Nanobody design against a Halobacteriales universal stress protein

The site on this universal stress protein posed a problem of mixed chemistry. Acidic and basic side chains lay among small hydrophobic patches on helices and loops, so a binder had to cover the greasy surface without stranding the charges beside it. All structures and binding outcomes here were computed, not measured.

Target sequence: MKLLVGIDRSNRTKAVLETAIERATAMGDEITVAVVETDNGPPTDLLEQEVREFFSERSVDVSIRSLTGHAGSQLVELAEREEFDRVIIDGGRRSPLGKIQLADIAEFVLLNATMTVTLVR

Starting nanobody: QVQLVESGGGLVQAGGSLRLSCAASRSTISFYSMGWYRQAPGKQRELVADIASTGKTYYADSVKGRFTIARDNAKNTAYLQMNSLKPEDTAVYYCNAFRLLLDDNELWGQGTQVTVSS

Backbone model:
């Protein structure tokens, strides 16, 4: 399978990546990580570097993309355009401090995606 | 676990300056990206400035040229120098630390009030 993993800069990001690696290792799936710039967040270039290191430490191959703009629509558009079999994102609650996170966009992705969506708890 | 404590907020006249500090306890900030966010009443929290572990900086357009973020890894502290303050800079300012590869991969401070009077 082709897995698309949507992440941002949050304390949930490690759990999302670990879930994706566990599935891919068990099933022989290909992983693409989309680093999403959400409103009120820093640029994604450092997070991309950290994702590469995360996968390198685990000896797992990864492709990395940067998405900007409307995070939910960009993630769905990429998943459809490149025919991903599954989208994996954080299913956590909205940030209590008012910071918009990718998890706050999960409803948009569920309503608009044409492929399987996995929400990580 | 690492804790972040902000200080340096207060009341200042428009055109004035403040320096915010964010001190970390029980661990070093050297591996973290350190950031400052602010939240005014009724608004969403917004990024003000970020400084990566590499020293690379980022600033929101609204504060470029007026604010400077810095880090002092020896003192385990990040700083936000705020110059030419305007009433629209009035907010609670929060320190943030992020590093994906650490067990404590995102940390927030409690916030410090900055009030800019006209």
């Amino acid at each position: 399978m082709k897995l698309l993993v949507g992440i941002d800069r949050s304390n949930r990001t490690k759990a999302v990546l670990e879930t994706a690696i566990e599935r891919a290792t068990a099933m022989g799936d290909e992983i693409t990580v989309a680093v999403v710039e959400t409103d009120n967040g820093p640029p994604t270039d450092l997070l991309e570097q950290e994702v590469r290191e995360f996968f390198s430490e685990r000896s797992v191959d990864v492709s990395i993309r940067s998405l900007t703009g409307h995070a939910g629509s960009q993630l769905v558009e990429l998943a459809e355009r490149e025919e991903f079999d599954r989208v994996i994102i954080d299913g956590g609650r909205r940030s209590p401090l008012g910071k918009i996170q990718l998890a706050d966009i999960a409803e948009f992705v569920l309503l608009n995606a044409t492929m399987t969506v996995t929400l990580v708890r | 676990q690492v804790q972040l404590v902000e200080s340096g907020g207060g009341l200042v006249q428009a055109g004035g300056s403040l320096r915010l500090s964010c001190a970390a306890s029980r661990s070093t900030i050297s591996f973290y990206s350190m950031g400052w966010y602010r939240q005014a009443p009724g608004k969403q929290r917004e990024l003000v400035a970020d400084i990566a572990s590499t020293g690379k900086t980022y600033y929101a357009d609204s504060v470029k040229g007026r604010f400077t973020i810095a880090r002092d890894n020896a003192k385990n502290t990040a700083y936000l120098q705020m110059n030419s303050l305007k009433p629209e800079d009035t907010a609670v300012y929060y320190c943030n630390a992020f590093r994906l590869l650490l067990d404590d991969n995102e940390l927030w401070g409690q916030g410090t009030q900055v009030t800019v009077s006209s």

Residues were numbered sequentially along each chain, without an antibody scheme. Each mutant was built on and compared with the parent sequence, meaning the best design up to that point.

Predicted binding after Y58K deteriorated sharply. In CDR2, Y58 had rested against the target's loop residue P43, and the lysine mutant could not be docked reliably. Aromatic rings stack well on proline, so losing that contact may have mattered in this background.

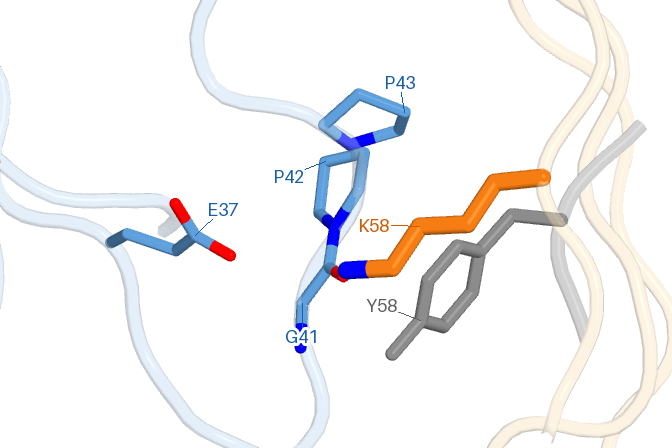
Y58K near target E37, G41, P42 and P43, with the old side chain gray, the new one orange and target residues blue. Here and below, any dashes link polar atoms that lie close in one sampled model; the text counts only contacts that most of the models share.

The S33Y mutant's modelled engagement with the target faded. S33, in CDR1, had only grazed target R9 and L46, and with tyrosine the placement became uncertain. The ring may have been too large for the space.

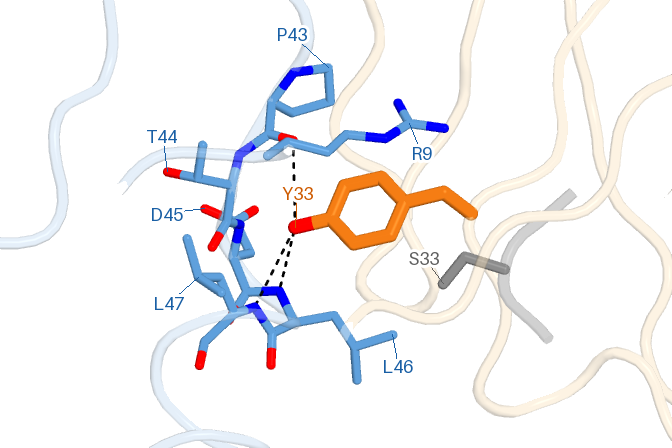
S33Y beside target R9, L46 and L47.

Computed affinity following A52W and F98W turned out much lower. A52 in CDR2 had brushed target L46, while F98 in CDR3 had nestled against target R9, S10 and L47. No dependable complex emerged. Crowding was plausible, though either tryptophan could have caused it.

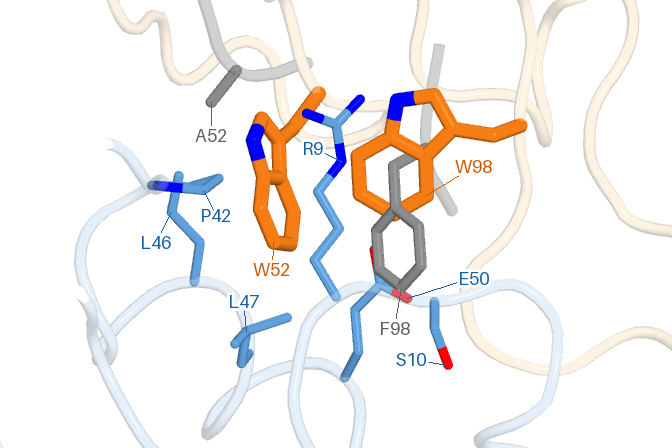
F98W and A52W near target R9, S10, L46 and L47.

With S33I and F98Q, predicted binding was far worse than the parent's, and the model found no settled arrangement. Glutamine replaced the ring lying against target R9 and L47 with a polar amide, while isoleucine added branched bulk near target L46. Their effects could not be separated.

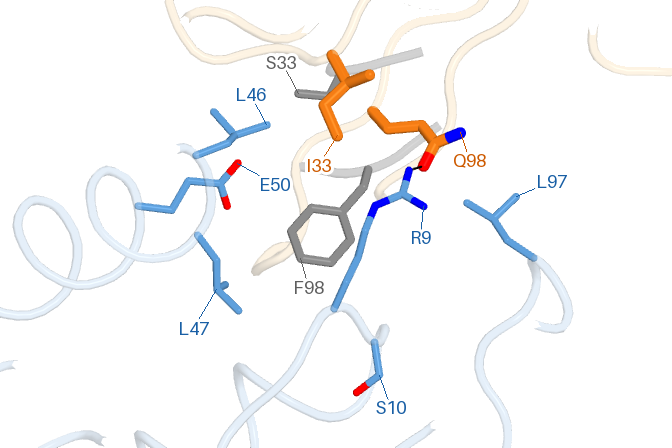
F98Q and S33I near target R9, S10, L46 and L47.

The expected affinity conferred by T54N and N105S exceeded that of the parent. In CDR2, T54 had made no lasting contact, whereas N54 just reached target L46. In CDR3, N105 had leaned on target N11, and the smaller serine only skimmed S10 and N11. These faint contacts did not explain the gain. Both swaps were carried forward.

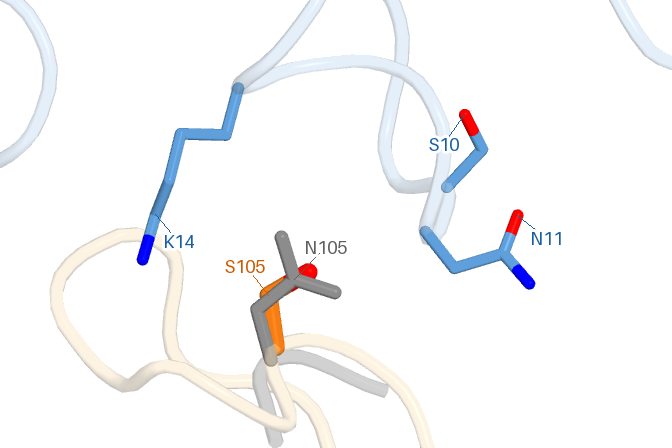
N105S beside target S10, N11 and K14.

Modelled binding after F98S and S105Y deteriorated greatly, with no trustworthy binding mode. Serine removed the ring that had covered target R9 and L47, and tyrosine put a large group beside the target's S10 and N11 loop. A cavity, a clash or both may have resulted.

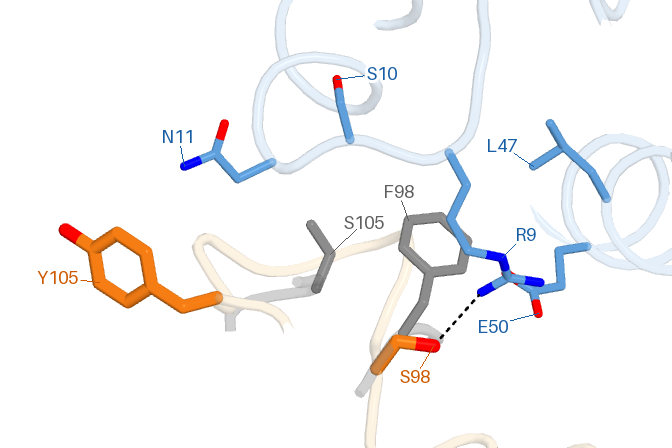
F98S and S105Y near target R9, S10, N11 and L47.

The K56R mutant's predicted engagement remained steady. Lysine and arginine at this CDR2 position each formed a salt bridge with target D45, so either positive group appeared to serve. The parent sequence was retained.

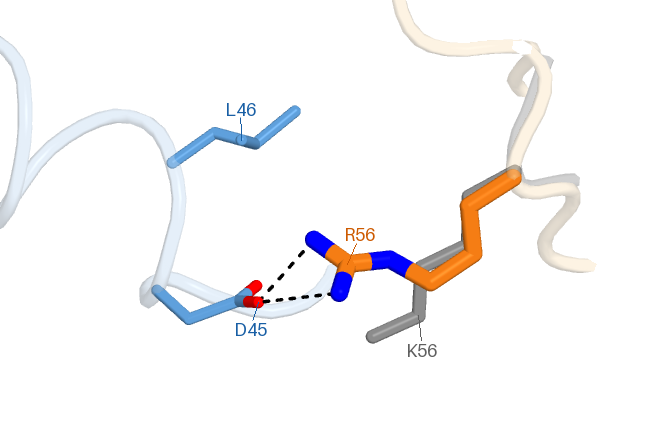
K56R beside target D45 and L46.

Computed affinity following S33T and L101I turned out far lower, and the complex was poorly defined. L101 in CDR3 had lain against the target helix at E53 and F54, while S33 had sat at the edge of target R9 and L46. Both swaps introduced branching next to the backbone, which may have disturbed the fit despite their conservative chemistry.

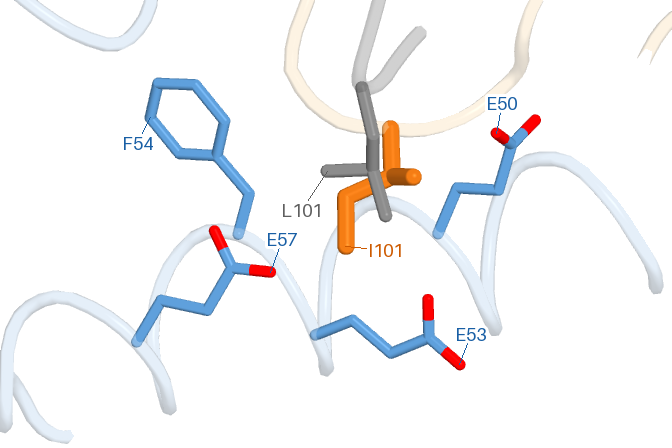
L101I laid onto the parent's pose, near target E50, E53 and F54.

With D50V and L100G, expected binding was much worse than the parent's, and no convincing pose remained. In CDR2, D50 had paired with target R9 and touched P42. In CDR3, L100 had fitted among target T13, K14, L17, E50, V51 and F54, its backbone hydrogen-bonding to E50. Valine removed the charge, while glycine presumably emptied that pocket and loosened the loop.

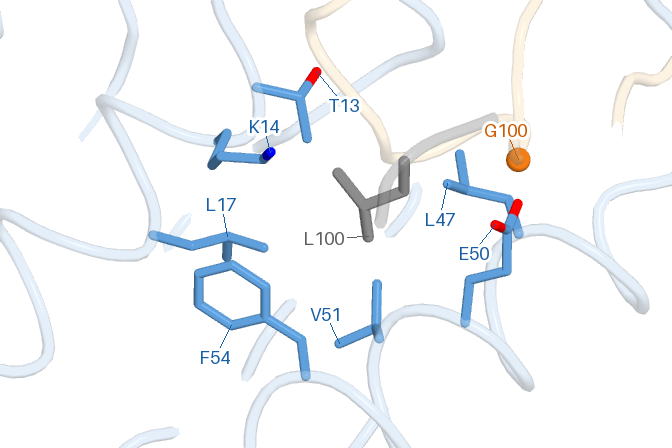
L100G laid onto the parent's pose, among target T13, K14, L17, V51 and F54.

The predicted affinity conferred by N96D and F98Y trailed the parent's by a wide margin. N96 in CDR3 had lightly touched target R9, so an aspartate might have paired with it, but the mutant could not be placed with confidence. Burying either the new charge or the tyrosine hydroxyl, near target L47, may have been costly.

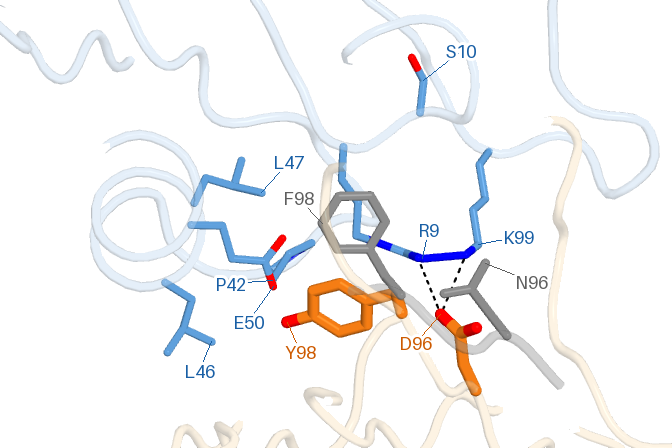
F98Y and N96D near target R9, S10, L47 and E50.

Modelled binding after R99S improved. R99 in CDR3 had formed a salt bridge with target E50, whereas serine had no persistent partner. Elsewhere, binder S33 gained hydrogen bonds to target R9 and E50, and framework Q44 gained one to target N40. Binder D50 left target P42, L100 lost its backbone bond to target E50, and L101 left target E53. The smaller residue may have let the interface resettle, outweighing the lost ion pair. R99S joined the parent sequence.

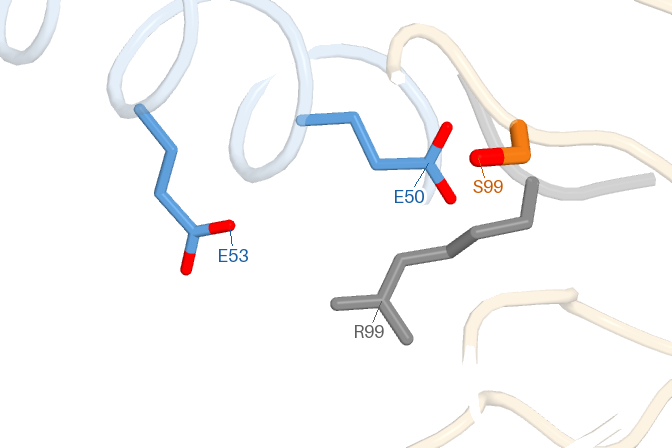
R99S beside target E50 and E53.

With D50A and L100N, predicted engagement held about steady. Alanine gave up the salt bridge to target R9 and kept only a slight touch on L46. Asparagine covered less of the pocket than leucine, but still met target L17 and F54 and hydrogen-bonded to the E50 backbone. Binder N96 took over from S33 in bonding to target R9, S53 bonded to target E53, and L101 reached target F54. These gains may have offset the losses, which included binder L47 on target P42 and F98 on target L47. Neither swap was kept.

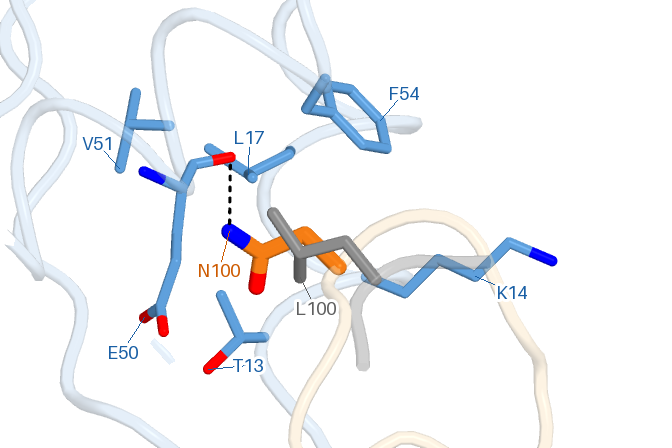
L100N among target K14, L17, E50 and F54.

Computed affinity following S33K turned out much lower, with no reliable placement. The serine had been hydrogen-bonding to target R9 and E50. Lysine might have paired with the glutamate, but it also brought length and positive charge toward the arginine. Given the tyrosine result, limited room seemed a likely shared cause.

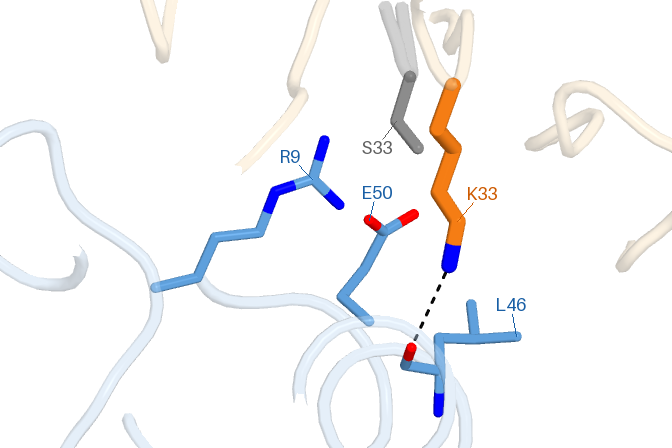
S33K near target R9, L46 and E50.

Predicted binding after D50K was far worse than the parent's, and the docking became uncertain. The aspartate had paired with target R9 and rested on L46. Since alanine had been tolerated alongside L100N, repulsion from R9 or added bulk was a likelier explanation than the missing salt bridge alone.

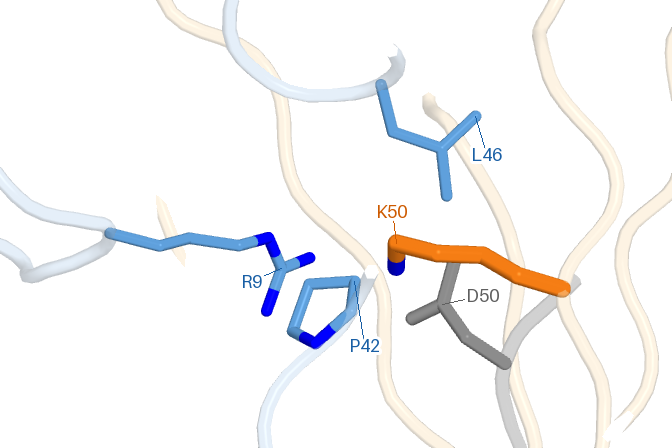
D50K near target R9, P42 and L46.

The expected affinity conferred by F98S and D103A fell far short of the parent's, and no clear complex formed in the model. F98 had by then been lying against target R9, T13, L47 and E50, and D103 in CDR3 had formed a salt bridge with target K14. The mutant discarded aromatic packing and an ion pair together, so either could have mattered.

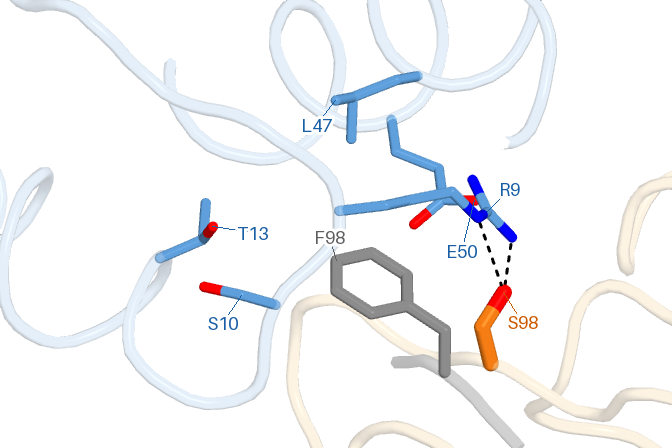
F98S near target R9, T13, L47 and E50.

Modelled binding after L102G and S105N remained comparable. Leucine and glycine at CDR3 position 102 both only grazed target K14. S105 had hydrogen-bonded to the backbone of target N11 and K14, whereas asparagine simply rested against them. Framework Y37 reached target K99 and L101 regained target E53, while the hydrogen bonds from binder S33 and Q44 disappeared. The exchanges apparently balanced, and the parent sequence stayed.

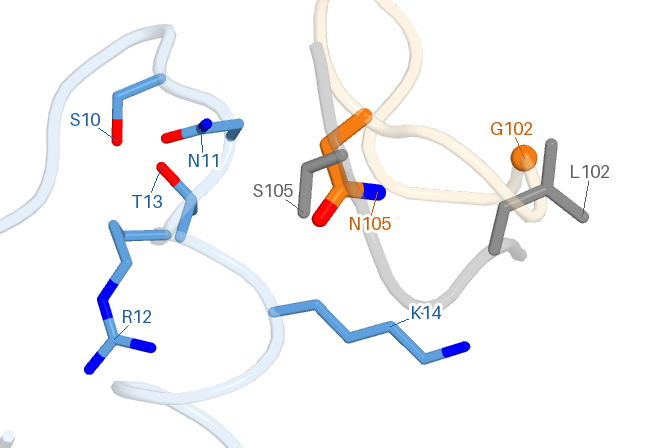
S105N and L102G beside target S10, N11 and K14.

With K56R and Y58K together, predicted engagement intensified. K56 no longer had a steady partner in this parent, and arginine restored the salt bridge to target D45. Y58 had lain on target P43 and L46. Its lysine replacement kept the P43 contact, paired with target E37 and hydrogen-bonded to the G41 backbone. Binder D50 also met target P43, framework Y94 met target L97 and S99 bonded to target E50, while S33 and Q44 lost their hydrogen bonds. Both swaps were kept. Neither had helped alone in earlier parents, so the gain may have depended on their pairing or on the intervening swaps.

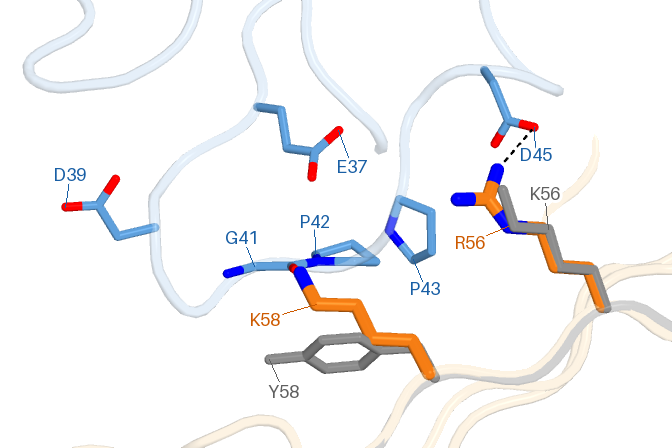
Y58K and K56R near target E37, G41, P43 and D45, with the old binder laid onto the new pose.

Computed affinity following R56L and F98I turned out far lower, without a credible pose. Leucine could not continue the salt bridge to target D45, and isoleucine lacked the flat face that F98 had presented to target R9, S10 and L47. Neither loss was tested separately.

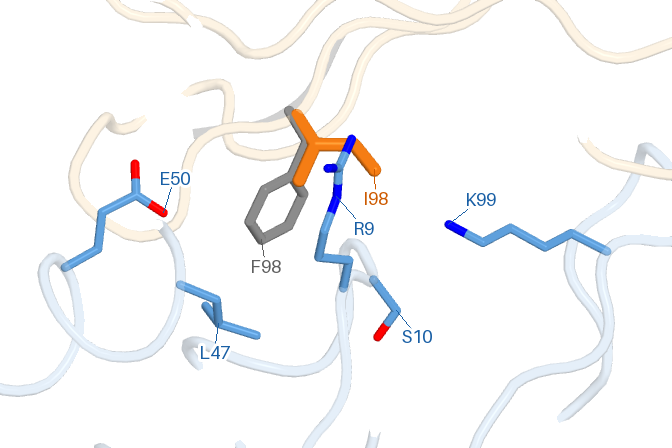
F98I laid onto the parent's pose, near target R9, S10 and L47.

The best design carried T54N, K56R, Y58K, R99S and N105S. Its modelled interface was confident, and it was predicted to bind far better than the starting nanobody.

Final sequence: QVQLVESGGGLVQAGGSLRLSCAASRSTISFYSMGWYRQAPGKQRELVADIASNGRTKYADSVKGRFTIARDNAKNTAYLQMNSLKPEDTAVYYCNAFSLLLDDSELWGQGTQVTVSS

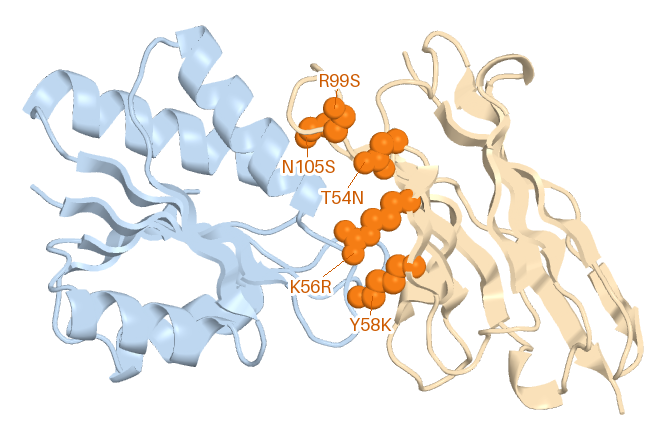
The final complex, with the target pale blue, the binder pale orange and side chains differing from the start as orange spheres.

The predictions favored a hydrophobic CDR3 center, with F98 against target R9 and L47, L100 between the helices near target L17, V51 and F54, and L101 beside target F54. Every mutant that replaced F98 fared far worse, although each also carried another swap. Around this center, the final model placed complementary charges: binder R56 at target D45, K58 at target E37, D50 at target R9 and E106 at target K99. Framework R45, Y94 and W108 covered the target loop around L97, and binder L47 rested on target G41 and P42.

The predictions also favored serine at binder positions 33 and 99, and argued against bulk at 33 or lysine at 50. Salt bridges were not all needed, since removing the one from R99 helped and D50A was tolerated together with L100N. Lysine at 58 was favored only alongside R56 in the later parent, so the advice was to keep those swaps together with that background.